# Fitting a nanobody to an Xcc1710-like protein

A proline, rigid and nonpolar, sits where a loop runs into a helix on an Xcc1710-like domain-containing protein from Pseudomonadota. That helix, its flanking loops and a neighboring strand form the site for a 119-residue nanobody.

Target sequence, possibly one domain of the protein: MKLHQTPRPTIPLITGFGDGYLQIGERRVTRSVLIGPGVLREDWGRSALAQLTSDDFADIVAMQVQILLLGTGPNQQFPHPSLLRTLIAAGIGVEVMDTLAAARTYNILVAEGRAVAAALLLPDAAP

Starting nanobody: QVQLAETGGGLVQPGGARTLSCAASESISGFNAIGWYRQAPGKPRELVAEIDSDGSKEYGDSLKGRFTISRDNAANTVNLQMNNLAPEDTALYYCNAIIYEGSRLRFYWGQGTQVTVSS

Predicted structure:
């Protein structure tokens, strides 16, 4: 019988915040991003909450997180619950805040060892 | 803490009808949404019907036209009228309430009521 250790997923951290971008490790991210255990998706979502659909959240169920932090851009905006239906059906908690607050909260929860994802909206990049 | 209690489940023949009712322990007029989900054995929980604070209704993709959701704010209840039931409608039906409390989206579930459609 071989003893087998399952590797722990890499958990990205947000290391910097700037005008129109987030620093995630060595990457400067200027577009909306999904992060969590073993996940960094720079092709996630859209530039604004009004452009999202429930399909944008479907992959989060597979991440097996307890909570999603939804950063809605420069200002907090409360989506209609229909946007979050797949998360509701799966019993995943959601906290809604502006993107910068969500980013700071994400780092805190990761440091506490919580199973958390963050979906962080960034408006289209300024010139 | 919101508590939800479902009634109206049971056995029904194919083609039959049934009304489910959900009573809430708090005023439903303040909820962001209230409605029904269902779960058949071995399947994920799926939306059946939902009504939001503005009265807008949404139904699961395959259920439109057969099921009708309504709410009674004075009685503090939400009802699901199910018509032309088929064996594939057999499931545990859950009442669900959705409320933003500060930054947190809170959701509450009832214990469920079984609807069984004989083949």
């Amino acid at each position: 019988m071989k003893l087998h250790q399952t590797p722990r997923p890499t958990i990205p951290l947000i290391t910097g915040f700037g005008d129109g971008y987030l620093q995630i490790g060595e990457r400067r991210v200027t577009r909306s991003v999904l992060i969590g255990p073993g996940v960094l998706r720079e092709d996630w979502g859209r530039s604004a909450l009004a452009q999202l659909t429930s399909d944008d959240f479907a992959d989060i169920v597979a991440m097996q997180v307890q909570i999603l932090l939804l950063g809605t851009g420069p200002n907090q905006q409360f989506p209609h619950p229909s946007l979050l239906r797949t998360l509701i059906a799966a019993g995943i908690g959601v906290e809604v805040m502006d993107t910068l607050a969500a980013a700071r909260t994400y780092n805190i929860l990761v440091a506490e060892g919580r199973a958390v994802a963050a979906a962080l909206l960034l408006p289209d990049a300024a010139p | 803490q919101v508590q939800l209690a479902e009634t109206g489940g049971g056995l029904v023949q194919p083609g039959g009808a049934r009304t489910l009712s959900c009573a809430a322990s708090e005023s439903i007029s303040g909820f962001n949404a209230i409605g029904w989900y269902r779960q058949a054995p071995g399947k994920p929980r799926e939306l059946v019907a939902e009504i939001d604070s503005d009265g807008s209704k949404e139904y699961g993709d395959s259920l439109k036209g057969r099921f009708t959701i309504s709410r009674d704010n004075a009685a503090n209840t939400v009802n699901l009228q199910m018509n032309n039931l088929a064996p594939e409608d057999t499931a545990l039906y859950y009442c669900n309430a959705i409320i933003y409390e500060g930054s947190r989206l809170r959701f509450y579930w009832g214990q469920g009521t079984q609807v069984t459609v004989s083949s």

All structures and outcomes here come from computation, not from measured binding. Numbering runs sequentially along each chain rather than following an antibody scheme. Every mutation is in the nanobody, and each trial is compared with the reference, the best design so far.

## 1. Asp52Lys

What happens when the charge at position 52, in CDR2, is reversed?

Prediction: The modelled interaction gets weaker, so the starting design remains the reference. Asp52 hydrogen-bonds to the target's His80, whereas the lysine variant cannot be placed on the target with confidence. A short carboxylate can accept a hydrogen bond from histidine and a long, positive lysine cannot, which may explain the loss.

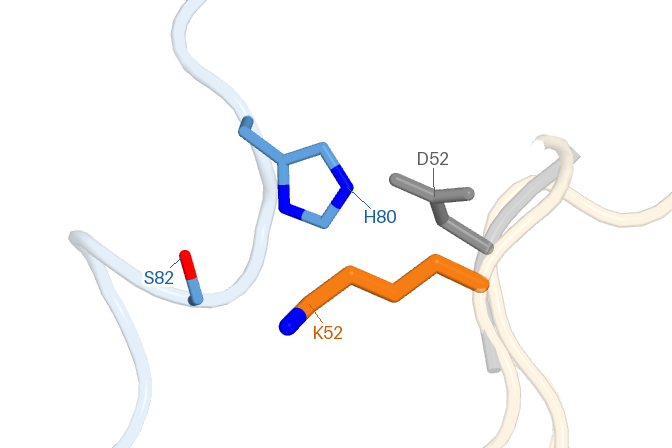
Asp52Lys near the target's His80 and Ser82, with the old side chain gray, the new one orange and target residues blue. Throughout, dashed lines are the polar contacts of just the one model drawn; the text goes by what most predictions agree on, which may be fewer bonds.

## 2. Gly102Asp

How does the design respond to an aspartate in place of this CDR3 glycine?

Prediction: The mutation is predicted to diminish binding and is dropped. Gly102 only grazes the target's Phe78, and the variant has no reliable pose. So faint a contact explains little. Glycine may instead matter for the loop's shape, since it allows backbone angles that other residues resist.

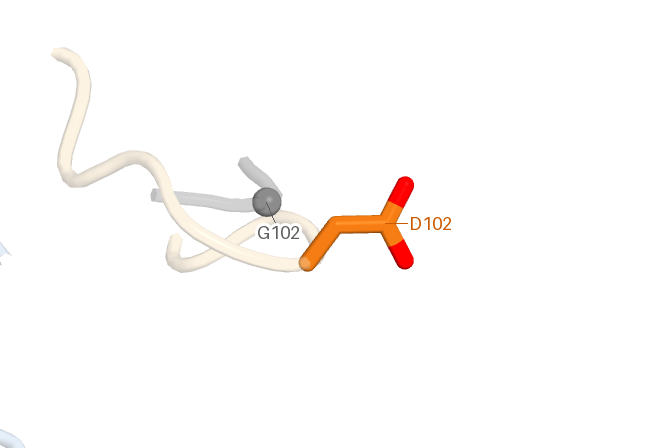
Gly102Asp, with no target residue near enough to draw.

## 3. Asp52Gly and Gly102Pro

What follows from putting glycine at 52 in CDR2 and proline at 102 in CDR3?

Prediction: This is a much poorer predicted binder, and the reference stands. No trustworthy pose emerges. Gly52 has no side chain to offer the target's His80, while Pro102 constrains a previously flexible backbone. Either could be costly, and the trial cannot separate them.

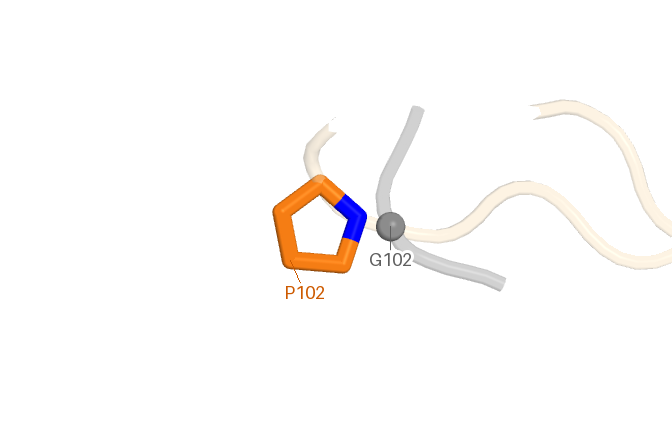
Gly102Pro, with no target residue close enough to show.

## 4. Asp54Gly

What does removing the side chain at position 54 of CDR2 do?

Prediction: It is predicted to boost binding, and the variant becomes the reference. Neither residue makes steady contact with the target, so contacts do not explain the gain. Glycine might ease the turn beside the nanobody's Asp52, or losing a negative charge might help.

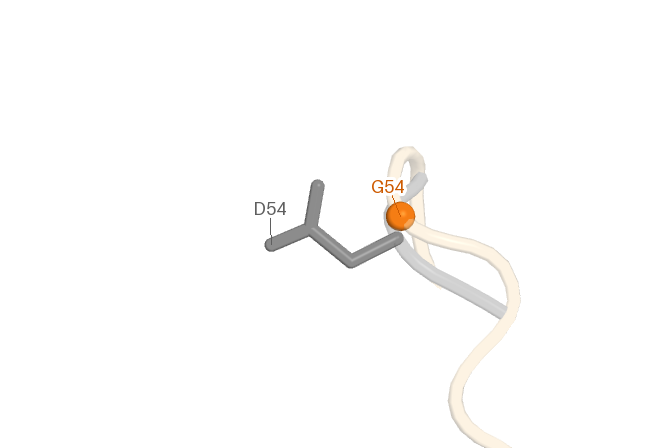
Asp54Gly, with no target residue within drawing range.

## 5. Tyr100Met

How does methionine compare with tyrosine at this CDR3 position?

Prediction: The modelled interaction gets far weaker, and Tyr100 stays. The tyrosine rests against the target's Phe78 and Val96 and hydrogen-bonds to the backbone of Pro79. With methionine, the binding pose is uncertain. Methionine is hydrophobic but lacks the flat ring and hydroxyl, suggesting that nonpolar bulk alone is insufficient.

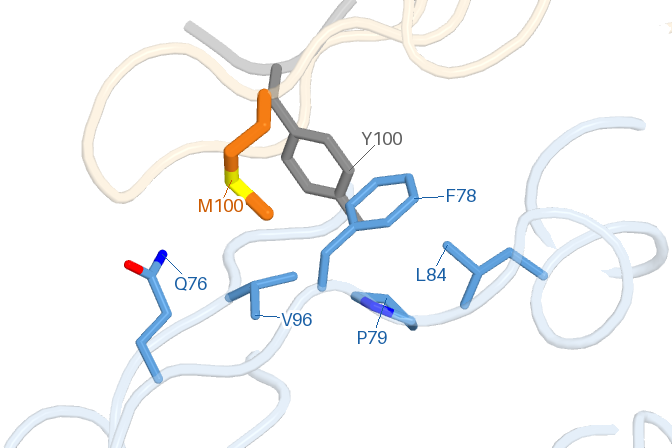
Tyr100Met among the target's Gln76, Phe78, Pro79, Leu84 and Val96.

## 6. Ala33Thr and Glu58Asp

What is the effect of enlarging residue 33 in CDR1 while shortening residue 58 in CDR2?

Prediction: The pair gives a better predicted binder, and both mutations enter the reference. Thr33 lies against the target's Pro81, as alanine does, and the nanobody's Asn32 now joins it. Asp58 preserves the salt bridge to the target's Arg85. A snugger fit around the proline or a less floppy acid could account for the gain, but neither mutation is isolated.

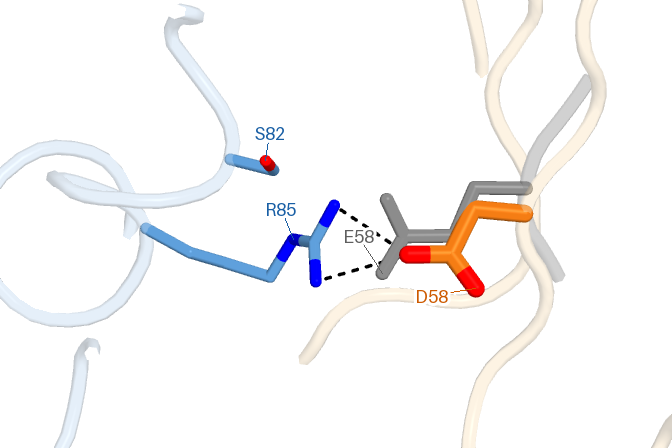
Glu58Asp beside the target's Ser82 and Arg85.

## 7. Asp52Pro

What happens with proline at position 52 in CDR2?

Prediction: Modelled binding weakens sharply, and the reference keeps Asp52. The variant yields no dependable pose. Proline cannot reproduce the hydrogen bond to the target's His80 and may also distort CDR2. Like the lysine and glycine variants, it points to a need for the aspartate's hydrogen-bond acceptor.

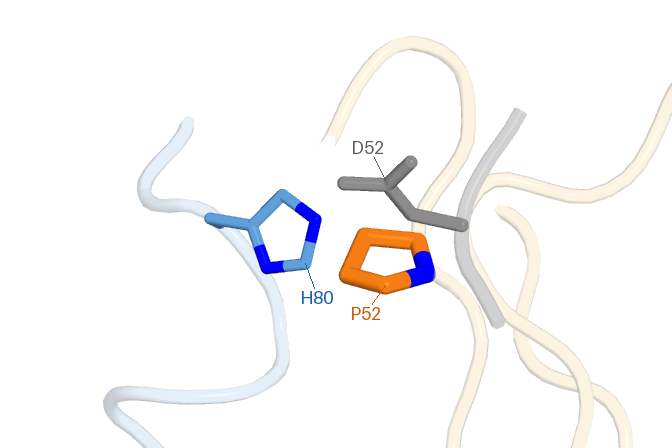
Asp52Pro next to the target's His80.

## 8. Thr33Asp

How does an acid fare in place of this CDR1 threonine?

Prediction: Thr33Asp is a poorer predicted binder and is set aside. Both residues touch the target's Pro81, so the difference probably lies in chemistry. Alanine and threonine offer a methyl group to the proline ring, whereas aspartate brings a charge that is costly to shield from water.

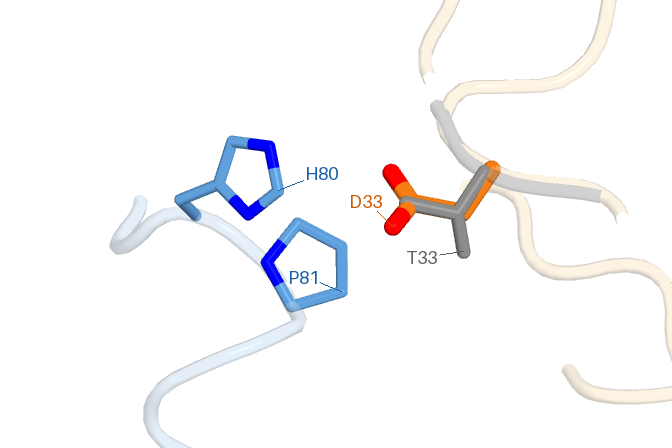
Thr33Asp near the target's His80 and Pro81.

## 9. Ile98Thr

What comes of a smaller, more polar residue at position 98 in CDR3?

Prediction: The mutation is predicted to boost binding greatly, making this the new reference. Ile98 touches the target's Pro81 and Ile88, while Thr98 touches only Pro81. Around it, the nanobody's Tyr100 and Leu105 gain contact with Pro81, and its Trp109 reaches the target's Ala89. Leu105 gives up its packing against the target's Val94. The smaller side chain plausibly lets its neighbors settle around the helix, outweighing the lost contacts.

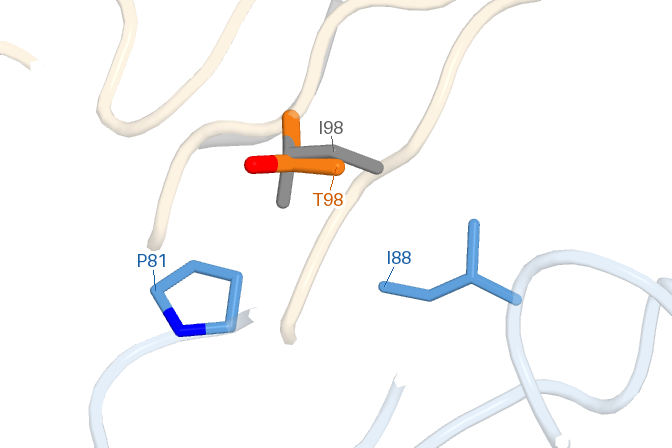
Ile98Thr beside the target's Pro81 and Ile88.

## 10. Gly30Ser and Ile99Val

What do serine at 30 in CDR1 and valine at 99 in CDR3 do together?

Prediction: The modelled interaction is essentially unchanged, and neither mutation is kept. Neither position steadily engages the target before or after, which fits the lack of effect.

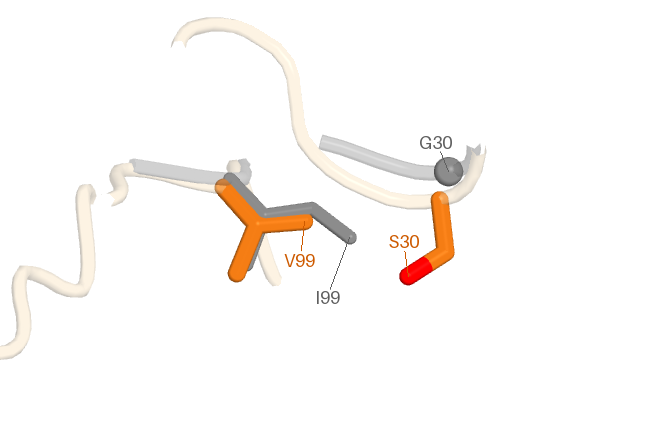
Gly30Ser and Ile99Val, with no target residue near enough to draw.

## 11. Tyr100Asp

How does the design behave with aspartate at position 100 in CDR3?

Prediction: It becomes a far poorer predicted binder, so the reference holds. Tyr100 now nestles against the target's Phe78, Pro79 and Pro81 while keeping its hydrogen bond to the Pro79 backbone. The aspartate variant has no convincing pose. A short, charged side chain seems ill suited to this nonpolar patch and, like methionine, lacks the ring and hydroxyl.

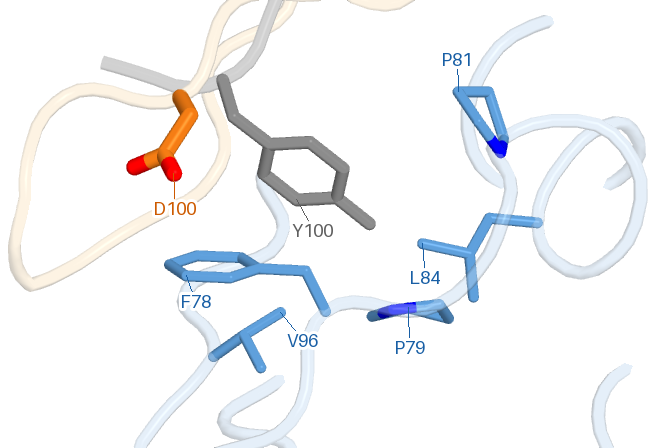
Tyr100Asp among the target's Phe78, Pro79, Pro81, Leu84 and Val96.

## 12. Ile28Val and Gly30Ser

What results from pairing these mutations in CDR1?

Prediction: Predicted binding stays about level, and the reference is unchanged. Old and new residues alike lack lasting contact with the target, so trimming a methyl group and adding a small polar side chain probably leave the interface undisturbed.

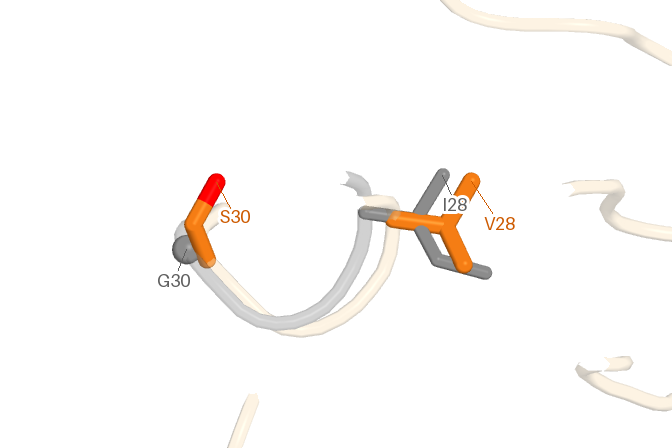
Ile28Val and Gly30Ser, with no target residue close enough to show.

## 13. Tyr100Glu and Arg104Lys

What happens when CDR3 takes glutamate at 100 and lysine at 104?

Prediction: Together they are predicted to diminish binding greatly, and both are discarded. Glu100 still touches the target's Phe78 but loses Pro79, Pro81 and the backbone hydrogen bond. Lys104 retains arginine's packing and salt bridge with the target's Glu95.

The nanobody's Leu105 picks up the target's Phe78, Pro79 and Val96. Meanwhile, its Tyr37 leaves the target's Arg85, and its Arg45 and Ser103 lose hydrogen bonds to the target's Ala89 backbone and Glu95, respectively. The other trials at position 100 make tyrosine's removal the likelier cause, though a contribution from Lys104 cannot be excluded.

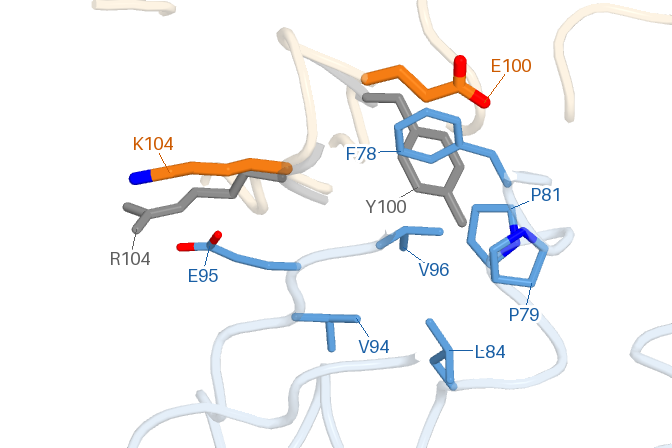
Tyr100Glu and Arg104Lys with target residues including Phe78, Pro79, Pro81 and Glu95.

## 14. Asp52Ile and Tyr100Ile

How does isoleucine perform at both 52 in CDR2 and 100 in CDR3?

Prediction: The modelled interaction gets much weaker, and the reference is retained. No pose is well defined. Isoleucine's side chain can replace neither the hydrogen bond to the target's His80 nor the one to its Pro79 backbone. Both positions are sensitive in other trials, so the loss cannot be assigned to just one.

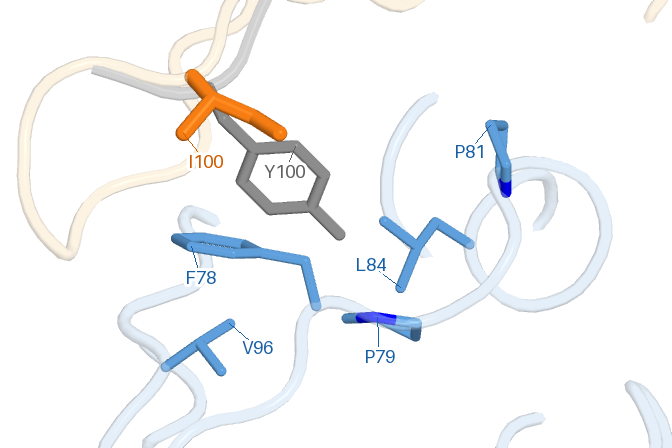
Tyr100Ile among the target's Phe78, Pro79, Pro81, Leu84 and Val96.

## 15. Gly30Ser

What does this CDR1 mutation do by itself?

Prediction: The variant is a comparable predicted binder and is not adopted. Neither glycine nor serine holds a contact with the target. This suggests that the neutral outcomes of trials 10 and 12 do not hide large opposing effects.

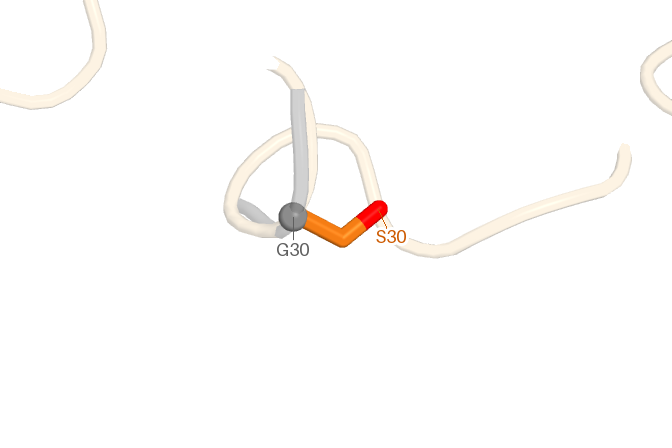
Gly30Ser, with no target residue within drawing range.

## 16. Ser29Thr

What does an added methyl group at position 29 of CDR1 change?

Prediction: Modelled binding holds roughly steady, and Ser29 stays. Neither side chain makes persistent contact with the target, so the methyl group apparently has nothing there to grip or obstruct.

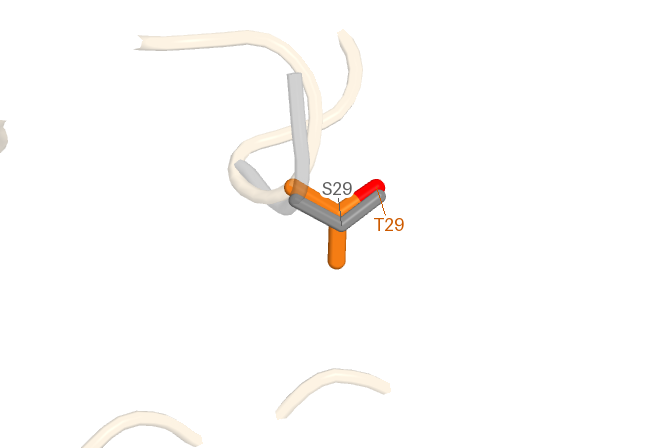
Ser29Thr, with no target residue near enough to draw.

## What this target wants from a binder

The best design is the reference from trial 9, carrying Ala33Thr, Asp54Gly, Glu58Asp and Ile98Thr. It is a far better predicted binder than the start, and its interface is modelled with confidence.

Final nanobody: QVQLAETGGGLVQPGGARTLSCAASESISGFNTIGWYRQAPGKPRELVAEIDSGGSKDYGDSLKGRFTISRDNAANTVNLQMNNLAPEDTALYYCNATIYEGSRLRFYWGQGTQVTVSS

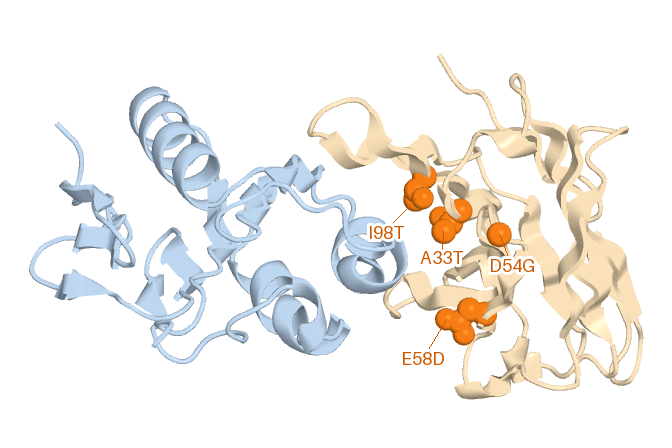
The whole final complex, with the target pale blue, the nanobody pale orange and side chains that differ from the start as orange spheres.

The predictions favor compact, uncharged side chains against the target's Pro81, here threonines at nanobody positions 33 and 98. They also favor Tyr100, whose ring and hydroxyl suit the target's Phe78–Pro79 loop, and Asp52 as a partner for its His80. Glycine is preferred at nanobody positions 54 and 102, perhaps for loop shape.

Other features of the modelled interface are less tested. The nanobody's acidic Glu50 and Asp58 pair with the target's Arg85, and its basic Arg104 pairs with the target's Glu95. The backbones of nanobody residues Ser103 and Leu105 hydrogen-bond to the target's strand at Val96 and Val94. The nanobody's hydrophobic Leu105, Phe107 and Trp109 together cover the target's Leu84, Ile88 and Ala89.

Modest changes at nanobody positions 28 to 30 and 99 appear to matter little. The predictions argue against replacing Asp52, Tyr100 or Gly102, placing an acid at 33, or restoring the bulkier isoleucine at 98.